The target is a head-to-tail stopper protein from the Caudoviricetes, the tailed bacteriophages. Its binding site consists mostly of beta strands, one offering its edge for backbone pairing, with loops around them.

Target sequence: MPNFDPVTYPPALDNTSYRVVSAQSLSALDLSRIITFDVRLDSSPVHARLTGELREVAHDLRETTIWIGAHDRDDAGEKSEWRVDYTHEIAVWDER

The starting minibinder has 67 residues: MKVRIKVGPKISEYDPLEISGDISKEEALKVAYEIAKKMGKVKYLDEKEFIKEFEKNDNYNKVEILD

The predicted pose of the binder on its target:
Amino acid sequence: MPNFDPVTYPPALDNTSYRVVSAQSLSALDLSRIITFDVRLDSSPVHARLTGELREVAHDLRETTIWIGAHDRDDAGEKSEWRVDYTHEIAVWDER
Amino acid sequence: MKVRIKVGPKISEYDPLEISGDISKEEALKVAYEIAKKMGKVKYLDEKEFIKEFEKNDNYNKVEILD
């Protein structure tokens, strides 16, 4: 089970409420929201907790693909692709 | 060991990256590089250059050890 602790960051991220959903429930309504989720890194038995802006989502029968980008305004539109089980827990923040 | 890594103002300083597992600080920094590279945040640095930026322990690039 992922551990979603508050972190000390600028107020836009601090004190933001969130809901935990399954990855397969992400939809166009969730685009641009900040999400947090855990992944296991294939190069070693380590876990990483990633936070970013949801830019794109796609589903198939067993798998959800998530694309996230930087939260702030100075990115070049770059996004990264992450594949998770469709039941994977995603924390969706209510505010940006 | 759990670590939090902040990568400079050009890169998601507000989007923290936490890494946990039975690994050393050096291994955690290598993992952070691979993730940052995948996310497009370190276009011009190789791994050694990336890790050296964190040796300065300055306000822009920092590794925090979390319990």

Every structure here is a computed model of the complex, and every outcome is a prediction drawn from such models, with nothing measured.

At the start, Glu18 and Ser20 in the binder's second strand form backbone hydrogen bonds with target Arg49 and His47. Binder Ile35, Lys38 and Met39, on the first helix, gather around target Trp82. From the binder's loops, Tyr14 and Asp15 meet target His71, and Ile23 rests on target Val46. Each round alters the best design so far, called the parent sequence, and is judged against it.

What consequence would you predict for target engagement from p.Leu17Asp?

Result: Probably weaker engagement. Binder Leu17, in the second strand, lightly brushes target Arg49 and Leu50, whereas the aspartate variant cannot be placed reliably. A nearby arginine might seem to invite an acid, but losing a hydrophobic, strand-friendly residue plausibly costs more. The parent sequence stays.

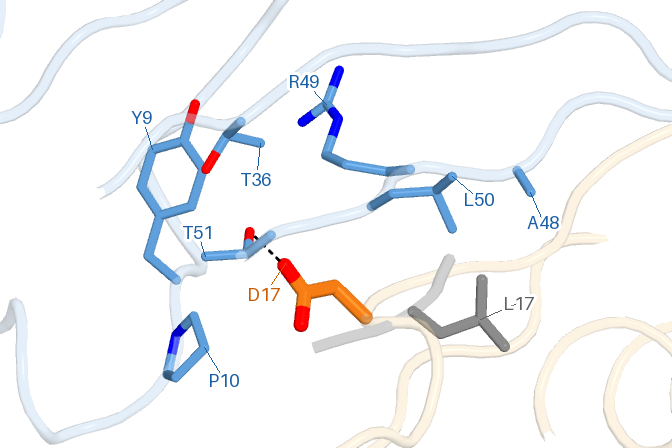
The change p.Leu17Asp, with the old side chain gray, the new one orange, and target residues including Arg49 and Leu50 blue. The close-ups each come from a single predicted structure, whose polar contacts are dashed; some don't hold up in repeat predictions, and the text doesn't count them.

Is binding gained or reduced with p.Gly21Asp?

Result: Greatly reduced, in the prediction, so the change is dropped. Binder Gly21, also in the second strand, just grazes target Pro45 and Val46. With aspartate, no dependable arrangement emerges, perhaps because a charged side chain is forced against a close, nonpolar surface.

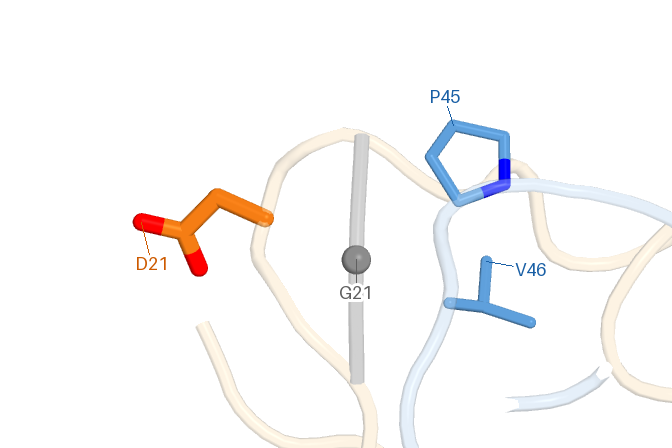
The p.Gly21Asp variant laid onto the parent's pose, with target Pro45 and Val46.

Would you label p.Ile19His a gain, a loss or neutral for binding?

Result: A large predicted loss, and isoleucine stays. Binder Ile19 lies in the pairing strand, in slight contact with target His47 and Ala48; histidine leaves the binder's placement uncertain. A branched hydrophobic side chain probably supports this strand better than a polar ring does.

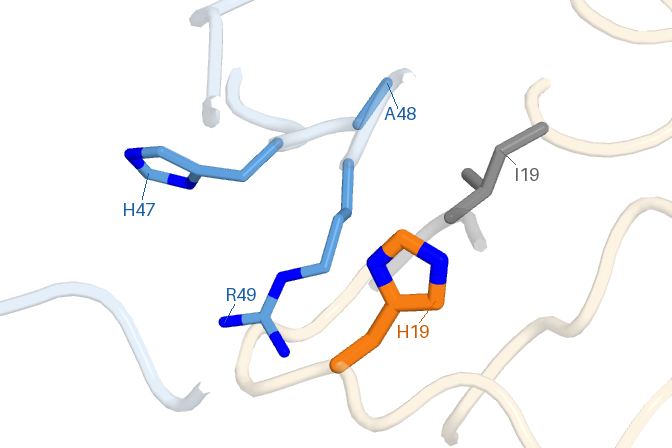
The p.Ile19His variant laid onto the parent's pose, with target His47, Ala48 and Arg49.

Does p.Gly21Leu do anything to binding at all?

Result: Yes, it sharply weakens predicted binding and is discarded. Glycine's light touch on target Pro45 and Val46 gives way to an unreliable complex. Leucine is nonpolar like those neighbors, so charge alone cannot explain the trouble at this position.

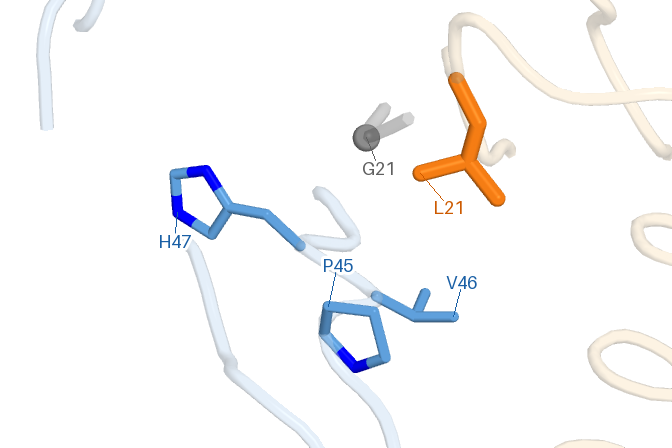
The change p.Gly21Leu beside target Pro45, Val46 and His47.

How should target engagement respond to p.Gly21Ile?

Result: Probably much weaker engagement, so the parent sequence stands. Isoleucine usually suits strands, yet putting it where glycine approaches target Pro45 and Val46 yields no convincing fit. Space seems to matter more than strand preference.

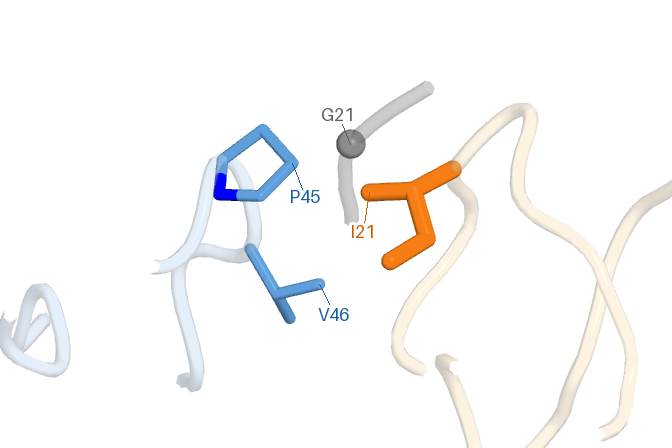
The change p.Gly21Ile beside target Pro45 and Val46.

With p.Gly21Tyr, is binding gained or reduced?

Result: Heavily reduced, as modeled, and glycine is retained. The aromatic variant also finds no trustworthy position on the target. Such different side chains all faring badly suggests that the approach to target Pro45 and Val46 needs glycine's small size or its backbone freedom.

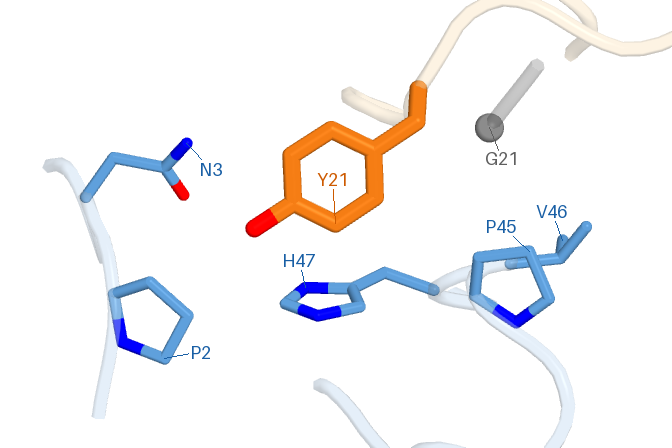
The change p.Gly21Tyr with target Pro2, Asn3, Pro45, Val46 and His47.

Gain, loss or neutral: which describes binding for p.Glu18Trp + p.Met39Glu?

Result: A large computed loss, and neither change is kept. In the parent sequence, Glu18 pairs with the backbone of target Arg49, while Met39 lies against target Ser80 and Trp82. The variant has no reliable placement. Bulk on the strand or charge in the helix's hydrophobic contact could be responsible, but this round cannot separate them.

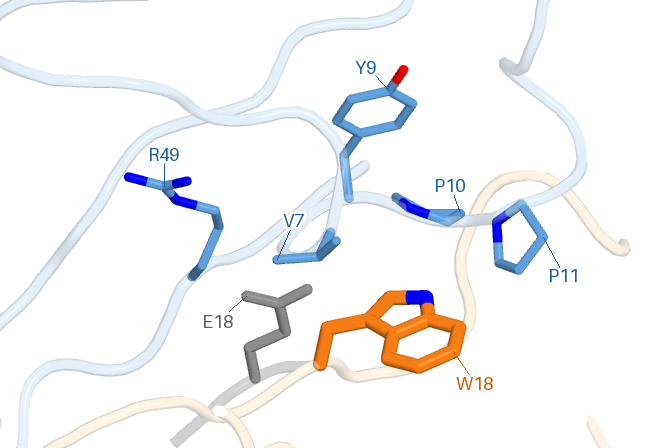
The change p.Glu18Trp with target Val7, Tyr9, Pro10, Pro11 and Arg49.

Does p.Val31Lys have any effect on binding?

Result: Yes, it strengthens predicted binding and enters the parent sequence. On the binder's first helix, Val31 only skims target Leu41, Ser44 and Val46, whereas lysine settles against Leu41. The binder also shifts, bringing its Asp15 against target Thr51. Lysine's long hydrocarbon stem may supply reach while its charged tip stays in water.

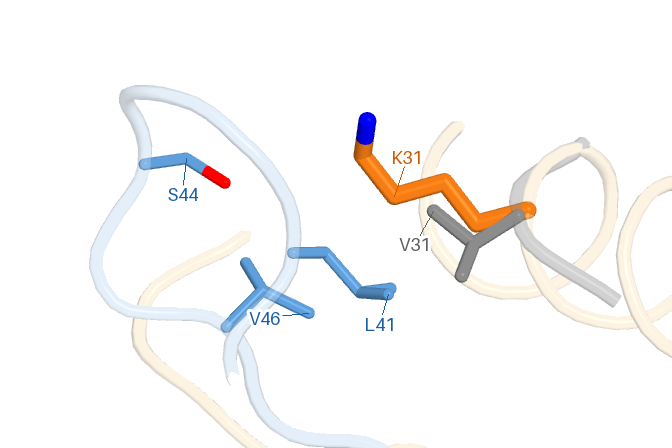
The change p.Val31Lys with target Leu41, Ser44 and Val46.

What do you expect p.Ser20Glu + p.Lys41Leu to do to target engagement?

Result: Probably stronger engagement, and both changes are carried forward. Binder Glu20 keeps serine's backbone bond to target His47 and adds contact with target Phe4. In a binder loop, Leu41 gives up lysine's hydrogen bond to the backbone of target Thr51 and makes no lasting contact.

The binder moves again: its Tyr14 gains target Ile34, Thr51 and Gly52, while its Asp15, Pro16 and Met39 lose their packing against target Thr51, Tyr9 and Ile68, respectively. The better seated tyrosine may contribute, but neither change can be credited alone.

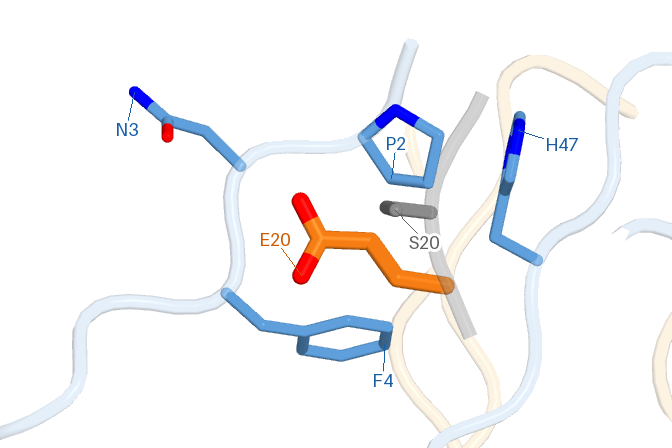
The change p.Ser20Glu with target Pro2, Asn3, Phe4 and His47.

Is binding gained or reduced with p.Glu20Gln?

Result: Neither; predicted binding is about the same, and glutamate stays. Glutamine preserves both the contact with target Phe4 and the backbone bond to target His47, so the negative charge appears dispensable.

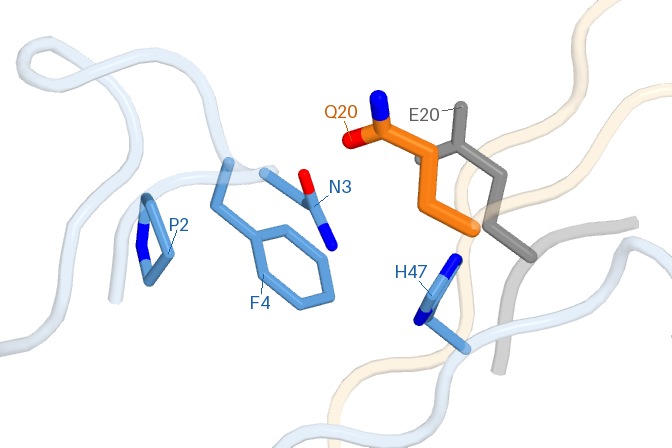
The change p.Glu20Gln with target Pro2, Asn3, Phe4 and His47.

Should p.Lys43Arg count as a gain, a loss or neutral for binding?

Result: Neutral in the prediction, and it is not adopted. Binder Lys43, in a loop, has no persistent partner on the target. Arginine only grazes target Asp74, while binder Lys31 loses its contact with target Leu41. So slight an approach to an acid probably adds little.

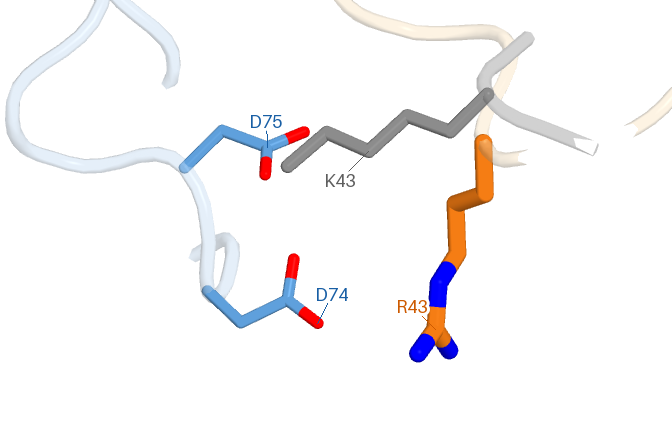
The change p.Lys43Arg with target Asp74 and Asp75.

Does p.Pro16Asn alter binding at all?

Result: Not really; it is computed to be neutral, and proline stays. Either residue in this binder loop bonds to target Thr51 backbone to backbone, which may explain the tolerance. The binder shifts and its Tyr14 loses target Ile34, Thr51 and Gly52, a caution against giving those contacts too much weight.

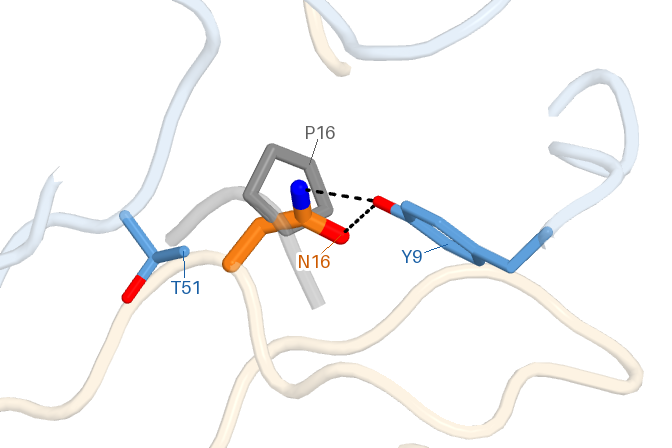
The change p.Pro16Asn with target Tyr9 and Thr51.

What follows for target engagement from p.Pro9Asn?

Result: Probably stronger engagement, and the change joins the parent sequence. Neither residue at this binder loop position holds a steady contact with the target, and binder Met39 even loses its packing against target Trp82. The contacts do not explain the improvement.

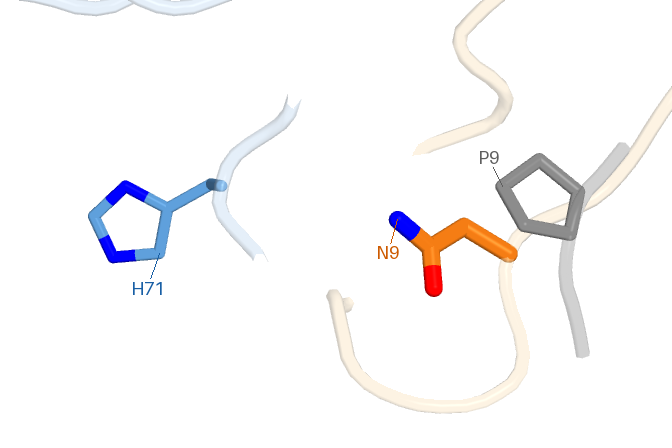
The change p.Pro9Asn with target His71.

Is binding gained or reduced after p.Lys31Thr?

Result: Neither; it is expected to be about unchanged, so lysine remains. Binder Lys31 now rests against target Val46, and threonine does likewise, with binder Ile19 also gaining contact there. In this parent sequence, position 31 apparently needs neither length nor positive charge.

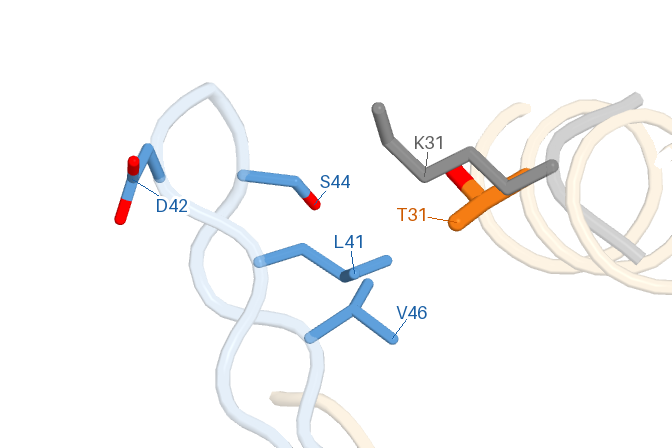
The change p.Lys31Thr with target Leu41, Asp42, Ser44 and Val46.

On the current parent sequence, is p.Lys43Arg a gain, a loss or neutral?

Result: Neutral again for predicted binding, and again set aside. Where lysine has no stable contact, arginine now brushes target Glu78, apparently too lightly to matter.

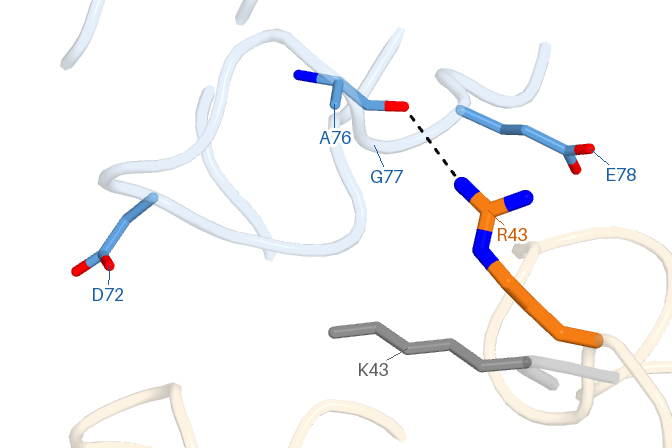
The change p.Lys43Arg with target Asp72, Ala76, Gly77 and Glu78.

Does p.Asp15Ser + p.Lys38Phe make any difference to binding?

Result: Not really; the pair is modeled as neutral and is not kept. In the binder's loop, Ser15 lies against target Tyr9, whereas Asp15 only skims target Thr51. On the helix, Phe38 keeps contact with target Trp82 and adds Ser80, but forfeits lysine's hydrogen bond to the backbone of target Glu81. Binder Met39 regains target Trp82, and binder Lys43 forms a salt bridge with target Glu78. Gains and losses may cancel, though the separate effects are unknown.

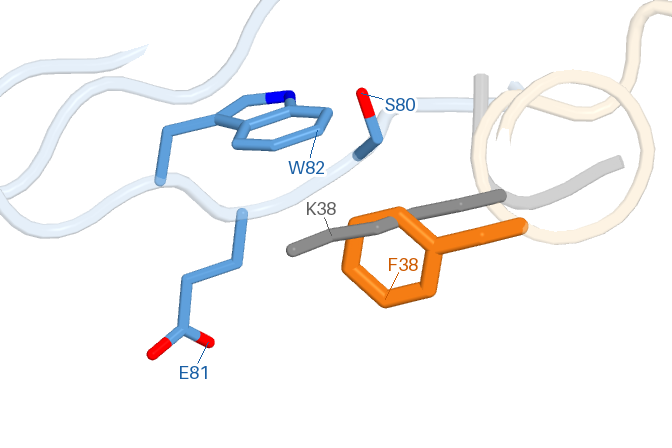
The change p.Lys38Phe with target Ser80, Glu81 and Trp82.

The best design overall carries p.Pro9Asn + p.Ser20Glu + p.Val31Lys + p.Lys41Leu. It ranks far above the start in predicted binding, with a confidently modeled interface.

Its sequence is: MKVRIKVGNKISEYDPLEIEGDISKEEALKKAYEIAKKMGLVKYLDEKEFIKEFEKNDNYNKVEILD

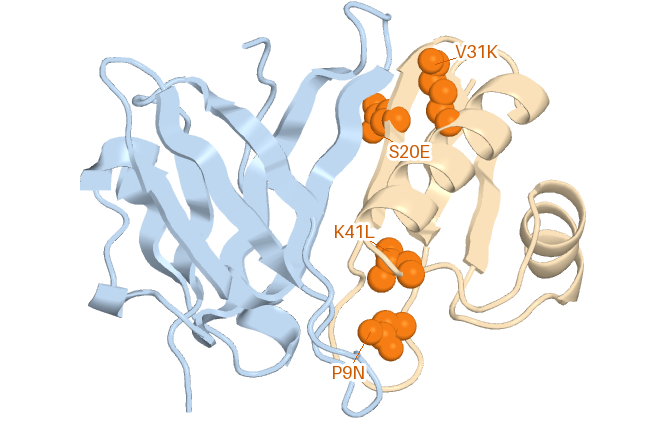
The whole final complex, with the target pale blue, the binder pale orange, and side chains that differ from the start as orange spheres.

What, then, does this target want? The predictions favor a binder that pairs with its strand edge, using the backbones of binder positions 16, 18 and 20 to meet target Thr51, Arg49 and His47. Proline or asparagine serves at 16, and glutamate or glutamine at 20. Alongside them, the predictions favor hydrophobic Leu17 and Ile19, and glycine at 21.

Around that strand, the favored binder covers the target's nonpolar surface. Binder Ile23 and Lys31 lie on target Val46, with threonine an alternative at 31. Binder Ile35 covers target Leu41 and Trp82, binder Lys38 meets target Trp82 and the Glu81 backbone, and binder Met39 rests on target Leu50. In the loop, binder Ile11 touches target Asp72, and the aromatic Tyr14 nestles among target Ile34, Thr51, Gly52, His71 and Trp93. Binder Asn9 is favored for unclear reasons, and Leu41 is supported only together with Glu20.

The predictions argue against aspartate at binder position 17, histidine at 19, the combination of Trp18 and Glu39, and, most consistently, replacing Gly21 with a charged or bulky residue.